# Reading a nanobody's interface with RelE

The target is the bacterial toxin RelE: MTWTIKYTSTAKVQLRKLDRPVAARILDYMDQRVAILDDPRTLGKALSGNLGGLWRYRVGDCRVICEIQGTSVSILVVKIGNRREVYR

The starting binder is a 120-residue nanobody: EVQLVESGGGVVQPGGSLRLSCAASGFTEPPENSYWYRQAAGIERELIAAINEDNYPAYVDSVKGRFTISRDNSENTMYLQMNSLRAEDTGLYYCATDDEEDDDPDPDYWGQGTLVTVSS

Backbone model:
Amino acid sequence: MTWTIKYTSTAKVQLRKLDRPVAARILDYMDQRVAILDDPRTLGKALSGNLGGLWRYRVGDCRVICEIQGTSVSILVVKIGNRREVYR
Amino acid sequence: EVQLVESGGGVVQPGGSLRLSCAASGFTEPPENSYWYRQAAGIERELIAAINEDNYPAYVDSVKGRFTISRDNSENTMYLQMNSLRAEDTGLYYCATDDEEDDDPDPDYWGQGTLVTVSS
Repeated sequence: MTWTIKYTSTAKVQLRKLDRPVAARILDYMDQRVAILDDPRTLGKALSGNLGGLWRYRVGDCRVICEIQGTSVSILVVKIGNRREVYR
Repeated sequence: EVQLVESGGGVVQPGGSLRLSCAASGFTEPPENSYWYRQAAGIERELIAAINEDNYPAYVDSVKGRFTISRDNSENTMYLQMNSLRAEDTGLYYCATDDEEDDDPDPDYWGQGTLVTVSS
């Protein structure tokens, strides 16, 4: 079973602001690792609190925040952010 | 220094089974995710299975139901049990892990690979 990856308007804007190689890595990670596995939750972590119900993947210095829509076999990327200064 | 060493590859007939091992050493913290990839001649490496730090597995469609990824944390060893092997499963099999401290999108550590040949 292959999951369909969708991006919100906000996530598309955030993706376009990234350097092209970084954006390509995020697209490849979602398409070539997350989408092709039978259980997309295996590679990421559940978020809690205000972001409860959402799922987080790590791609380089970026975090990819998603809603996993099991009924439609789709993953909606809602937010993409960078944590560069915290750990470098 | 992190090292991954695969073993268990060999020549087997279609319909046969093999069990691959990936011995890991040098980790200061357990990796978040571990993977098996395979590479057929002339093709890029492809992900076939993953397992997280809680031992929950995931598989691609082409191997689901035939292959089982597992891990024995007490021995720092990951396994791939391959059943019902087919000619298209022939290739070089790699284990890989993420660096716990580095958020690199590609797996940071790779083994040298172990060859699986399925031929009649």

The site combines helix residues R25, R33, I36 and T42 of RelE with its loop residues L37, D38, L43, K45 and G60 and strand residue R58. All three nanobody binding loops (CDRs) touch it, as does the framework. Numbering is sequential along each chain, not by an antibody scheme.

All structures and binding effects here come from computation rather than measurement. Each variant is compared with the template, the best design so far, and its substitutions are kept only if it becomes the new template.

## Around RelE's T42 and R33

Binder N52 hydrogen-bonds to the backbone of RelE's T42, and binder D103 pairs backbones with RelE's G60. Could N to V at position 52 and D to T at position 103 give a tighter hold?

Prediction: No, a far looser hold. No reliable binding arrangement emerges. Valine cannot make asparagine's side-chain hydrogen bond, which may contribute.

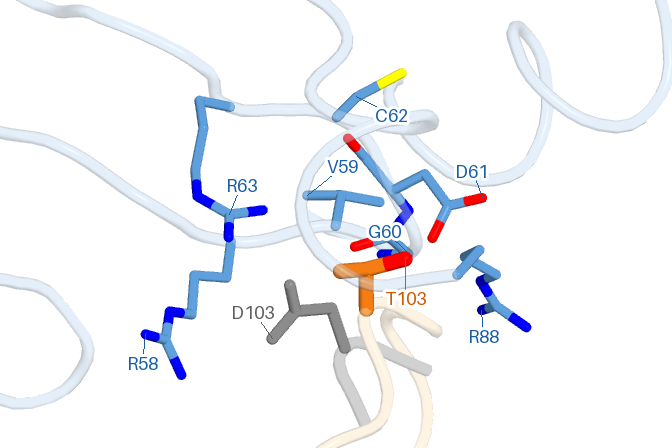
D to T at position 103, overlaid on the template's pose near RelE's G60, with the old side chain gray, the new orange and target residues blue. The close-ups each come from a single predicted structure, whose polar contacts are dashed; a bond that most other predictions lack is treated as absent in the text.

Binder Y35 hydrogen-bonds to RelE's R33 and rests against its L43, while binder D106 grazes that arginine. Would binding be better or worse after Y to S at position 35 and D to G at position 106?

Prediction: Worse. Serine only brushes RelE's L43, glycine has no steady partner, and binder N33, L47 and N52 lose contacts too. Removing the ring probably leaves a gap.

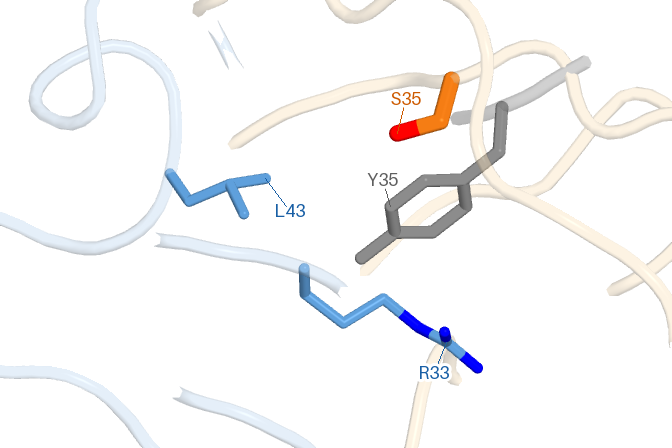
Y to S at position 35, beside RelE's R33 and L43.

Binder D104 and D106 lightly touch RelE's G60 and R33, respectively. Are D to G at position 104 and D to F at position 106 deleterious to binding?

Prediction: No, they are advantageous, and this becomes the template. Glycine skims RelE's R33 and G60, and phenylalanine skims the same arginine. Such faint contacts don't explain the gain.

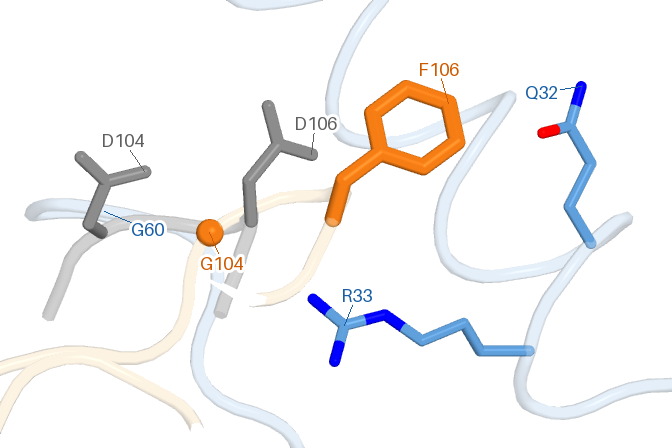
D to G at position 104 and D to F at position 106, near RelE's R33 and G60.

Binder N52 bonds to RelE's T42, and binder D98 forms a salt bridge with RelE's R33. Claim: a variant with N to T at position 52 and D to S at position 98 binds about as well as the template. True or false?

Prediction: False; it binds far worse. Its placement is uncertain. Serine lacks the bridge's charge, and threonine may not reach the target's backbone.

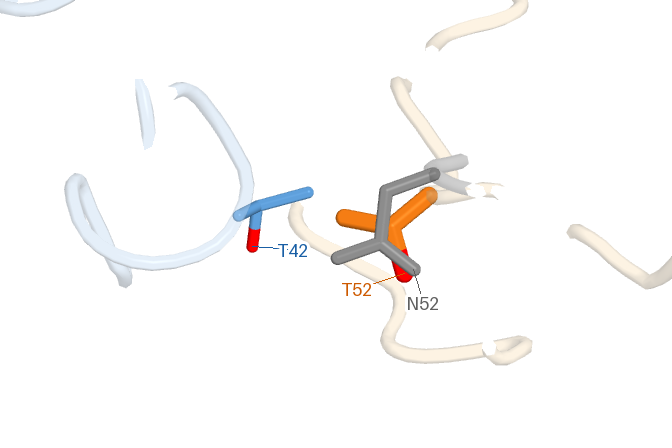
N to T at position 52, beside RelE's T42.

## The surface around RelE's L37

Binder A50 brushes RelE's L37, T42 and L43, and binder A58 nestles against RelE's L37, D39 and T42. The backbones of binder Y59 and P105 bond to RelE's D38 and R33, respectively. Do A to F at position 50, A to R at position 58, Y to L at position 59 and P to E at position 105 make a better binder?

Prediction: No, a much worse one. The modelled complex is unreliable, perhaps because bulky replacements for the alanines crowd the interface.

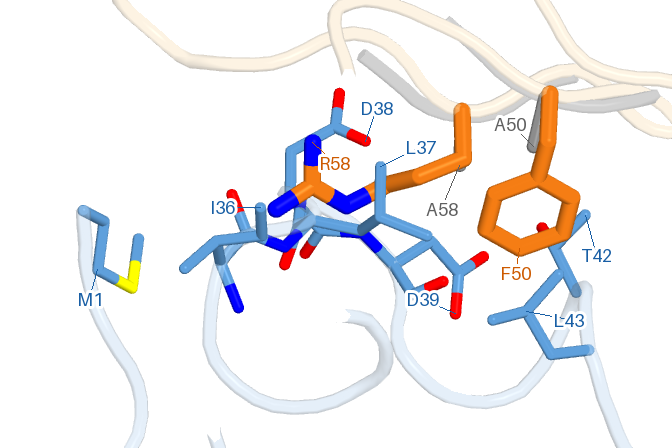
A to R at position 58 and A to F at position 50, overlaid on the template's pose near RelE's L37 and T42.

Binder Y35 engages RelE's R33 and L43, while binder A50 and F106 make glancing contacts and D103 now has no steady partner. Could Y to K at position 35, A to P at position 50, D to L at position 103 and F to L at position 106 tighten the hold?

Prediction: No, it loosens greatly. No clear fit emerges. Lysine may repel RelE's R33, and proline may distort the binder's backbone.

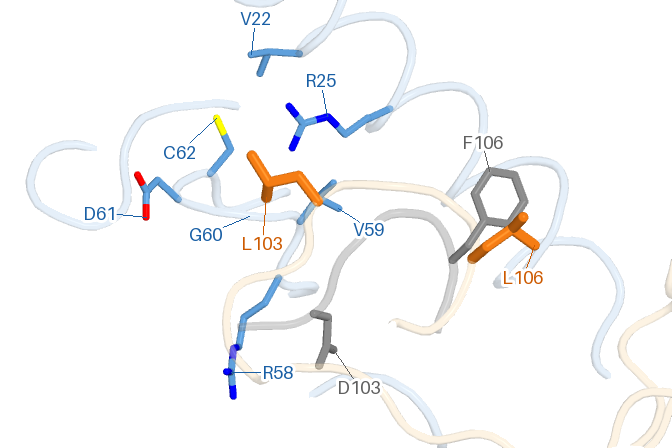
D to L at position 103 and F to L at position 106, overlaid on the template's pose near RelE's R25 and G60.

Binder P57 bonds through its backbone to RelE's T42, which binder A58 also touches. Would binding be better or worse after P to S at position 57 and A to N at position 58?

Prediction: Much worse, apparently. The binder cannot be placed reliably. Losing proline's rigidity or overfilling alanine's space could be responsible.

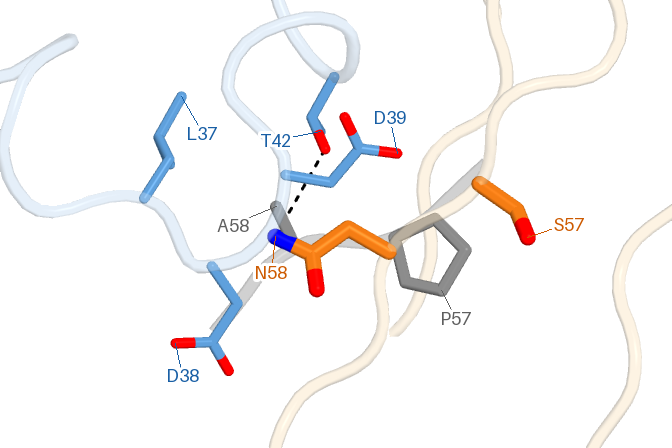
P to S at position 57 and A to N at position 58, near RelE's L37 and T42.

## RelE's arginines and L43

Binder D102 forms salt bridges with RelE's R58, R63 and R83. Binder P57 bonds to RelE's T42, while binder D103 and F106 contribute little contact. Are P to R at position 57, D to Y at position 102, D to E at position 103 and F to I at position 106 deleterious?

Prediction: Yes, severely. The new arginine, tyrosine and isoleucine only graze the target. Glutamate pairs backbones with RelE's G60 but sits near its like-charged D61, and binder N33 loses a hydrogen bond. The missing salt bridges plausibly matter.

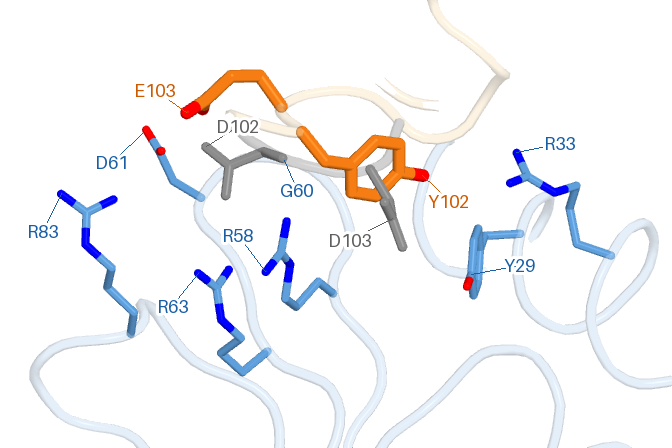
D to Y at position 102 and D to E at position 103, near RelE's R58, D61, R63 and R83.

Binder N33 hydrogen-bonds to the backbone of RelE's L43, with binder P57, D103 and F106 placed as before. Claim: N to E at position 33, P to N at position 57, D to L at position 103 and F to D at position 106 leave binding about equal. True or false?

Prediction: False; the variant binds far worse. Glutamate bonds to RelE's G44 instead, asparagine keeps the bond to its T42, leucine meets its G60 and aspartate brushes its R33. These contacts leave the large drop unexplained.

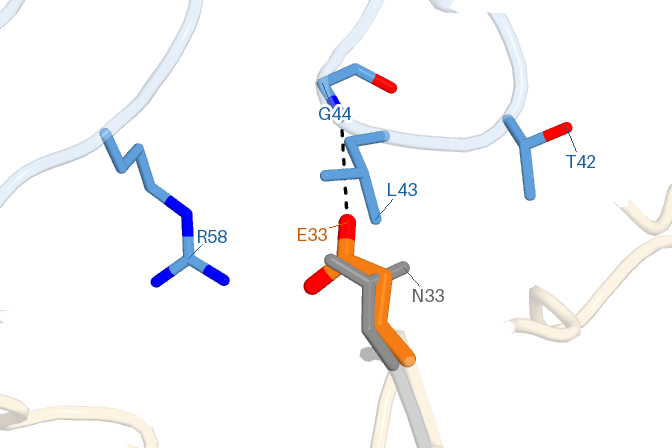
N to E at position 33, near RelE's L43 and G44.

Binder Y35, D98 and D102 engage target arginines, and binder A58 lies against RelE's L37. Do Y to R at position 35, A to L at position 58, D to Y at position 98 and D to N at position 102 improve the binder?

Prediction: No, they make it much worse. No dependable complex appears. Removing acids and adding a positive charge probably suits this basic surface poorly.

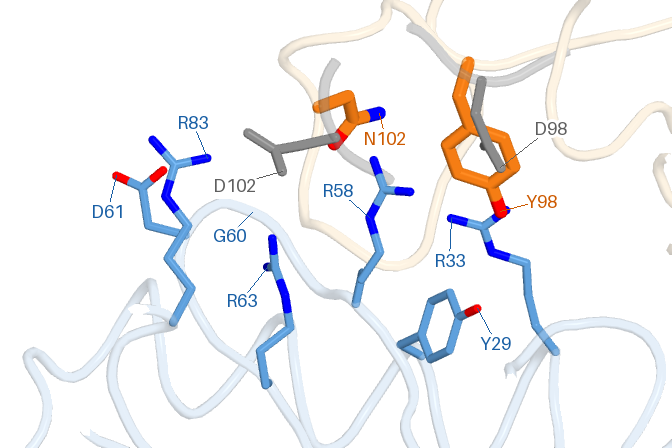
D to Y at position 98 and D to N at position 102, overlaid on the template's pose near RelE's R33 and R58.

Binder N52 bonds to RelE's T42, while binder D103 lacks a lasting contact. Could N to F at position 52 and D to R at position 103 strengthen the grip?

Prediction: No, it is far weaker. The binding geometry is unresolved. Phenylalanine cannot supply asparagine's hydrogen bond, and nearby target arginines may repel the new one.

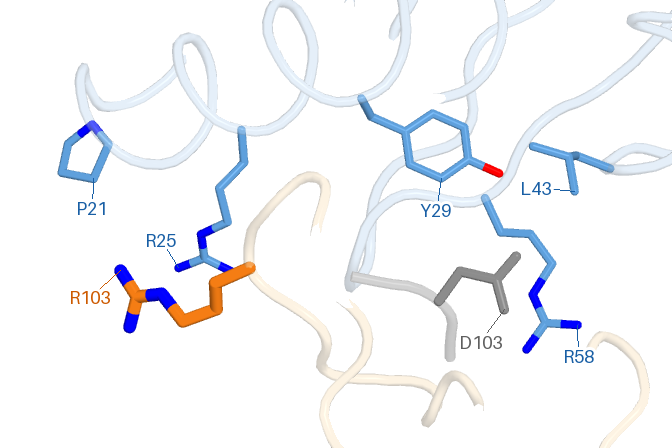
D to R at position 103, overlaid on the template's pose near RelE's R25 and R58.

## The CDR1 and CDR2 face

Binder A58 sits against RelE's L37, D39 and T42, and binder Y59 pairs backbones with RelE's D38. Would binding be better or worse after A to M at position 58 and Y to R at position 59?

Prediction: Far worse. No convincing arrangement is found. Methionine's bulk may push the paired backbones apart.

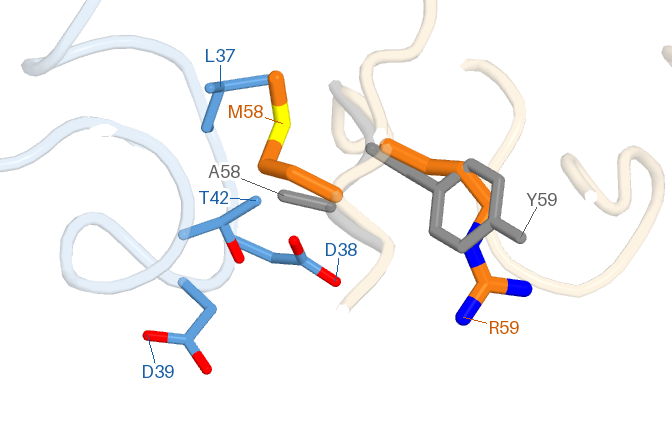
A to M at position 58 and Y to R at position 59, overlaid on the template's pose near RelE's L37 and D38.

Binder E32 and D102 form salt bridges with target arginines, binder E53 pairs with RelE's K45, and binder P57 bonds to RelE's T42. Are E to D at position 32, E to M at position 53, P to S at position 57 and D to G at position 102 deleterious?

Prediction: Yes, strongly. The binder's position becomes uncertain, plausibly because shortening or removing acids undermines charge pairing.

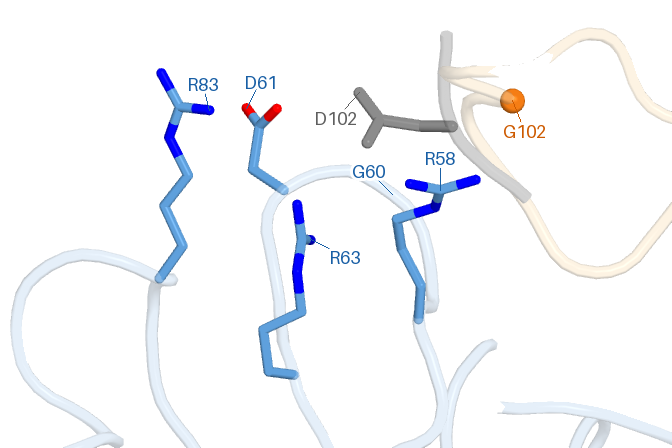
D to G at position 102, near RelE's R58, R63 and R83.

Binder P31 and S34 have no steady target partners, while binder Y56 brushes RelE's T42 and binder A58 presses against it. Claim: P to I at position 31, S to M at position 34, Y to K at position 56 and A to S at position 58 leave binding about equal. True or false?

Prediction: False; the variant binds better and becomes the template. Serine keeps alanine's contacts, and both it and lysine's backbone hydrogen-bond to RelE's T42. Isoleucine and methionine make no lasting contact. Binder D103 gains a salt bridge to RelE's R58, while binder N33 and P105 lose hydrogen bonds. The new bonds may help, but no substitution is isolated.

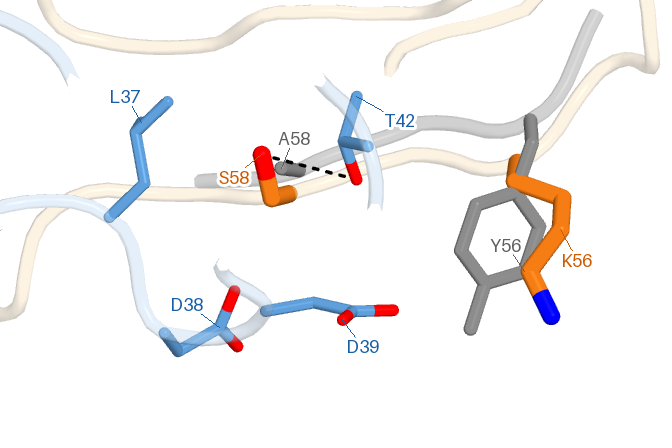
A to S at position 58 and Y to K at position 56, near RelE's D39 and T42.

Binder S58 now lies against RelE's L37, D39 and T42, and binder G104 bonds through its backbone to RelE's R33. Do S to E at position 58 and G to R at position 104 make a better binder?

Prediction: No, a far worse one. No trustworthy fit results. Both substitutions add bulk near a like charge, a likely penalty.

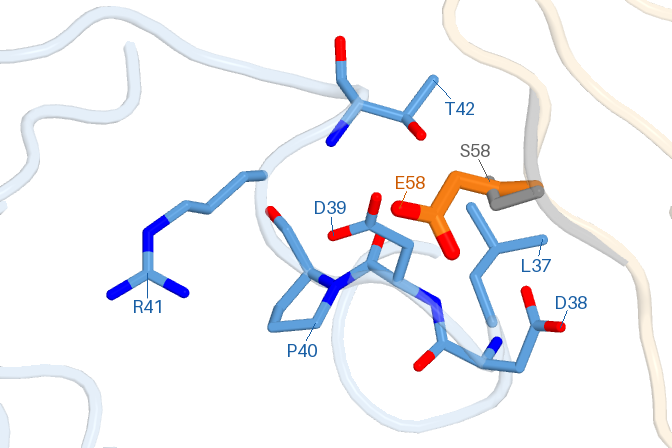
S to E at position 58, overlaid on the template's pose near RelE's D38 and D39.

Binder N33 and Y35 rest against RelE's L43, and the tyrosine also touches and hydrogen-bonds to RelE's R33. Could N to D at position 33 and Y to F at position 35 give a tighter hold?

Prediction: Yes, a tighter hold, and both are kept. The packing survives without tyrosine's hydrogen bond, suggesting the ring matters more than the hydroxyl. Aspartate may suit the basic surroundings, but no new contact explains the gain.

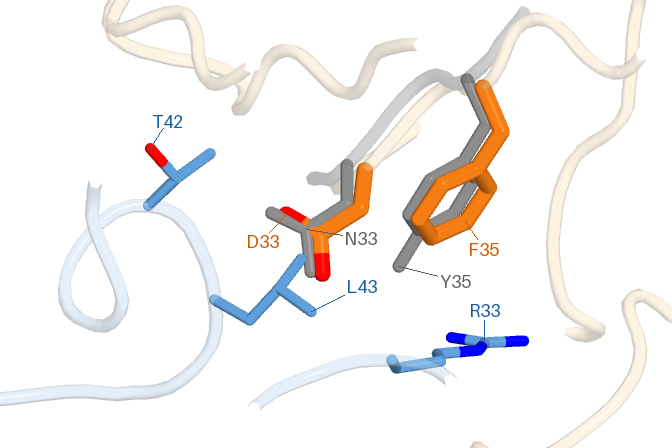
N to D at position 33 and Y to F at position 35, near RelE's R33 and L43.

## What RelE wants from a binder

The best design carries I31, D33, M34, F35, K56, S58, G104 and F106, and is predicted to bind far better than the start: EVQLVESGGGVVQPGGSLRLSCAASGFTEPIEDMFWYRQAAGIERELIAAINEDNKPSYVDSVKGRFTISRDNSENTMYLQMNSLRAEDTGLYYCATDDEEDDGPFPDYWGQGTLVTVSS

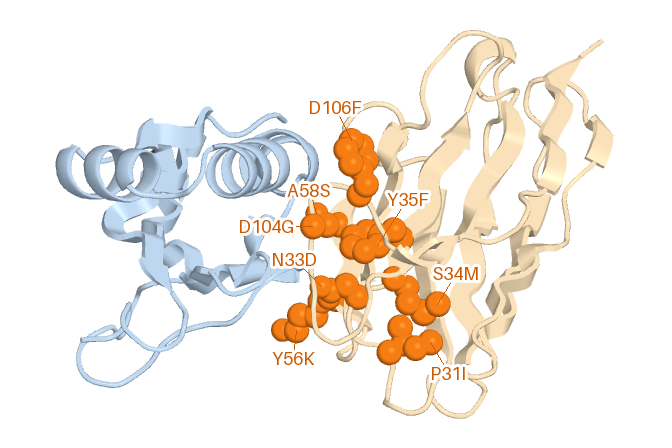
The final complex, with RelE pale blue, the binder pale orange and side chains that differ from the start as orange spheres.

The predictions favor acids facing RelE's basic residues. In the final model, binder E32 and D103 pair with RelE's R58, while binder E53, D98 and D102 pair with RelE's K45, R33 and R25, respectively. Binder L47 and V60 cover RelE's I36, and the backbones of binder P57, Y59 and G104 supply hydrogen bonds.

They also favor an aromatic ring at binder position 35, asparagine at 52, proline at 57 and a small side chain at 58. Because substitutions always come in groups here, these preferences are inferences. On that evidence, avoid crowding position 58, stripping out salt-bridging acids or placing positive charges beside RelE's arginines.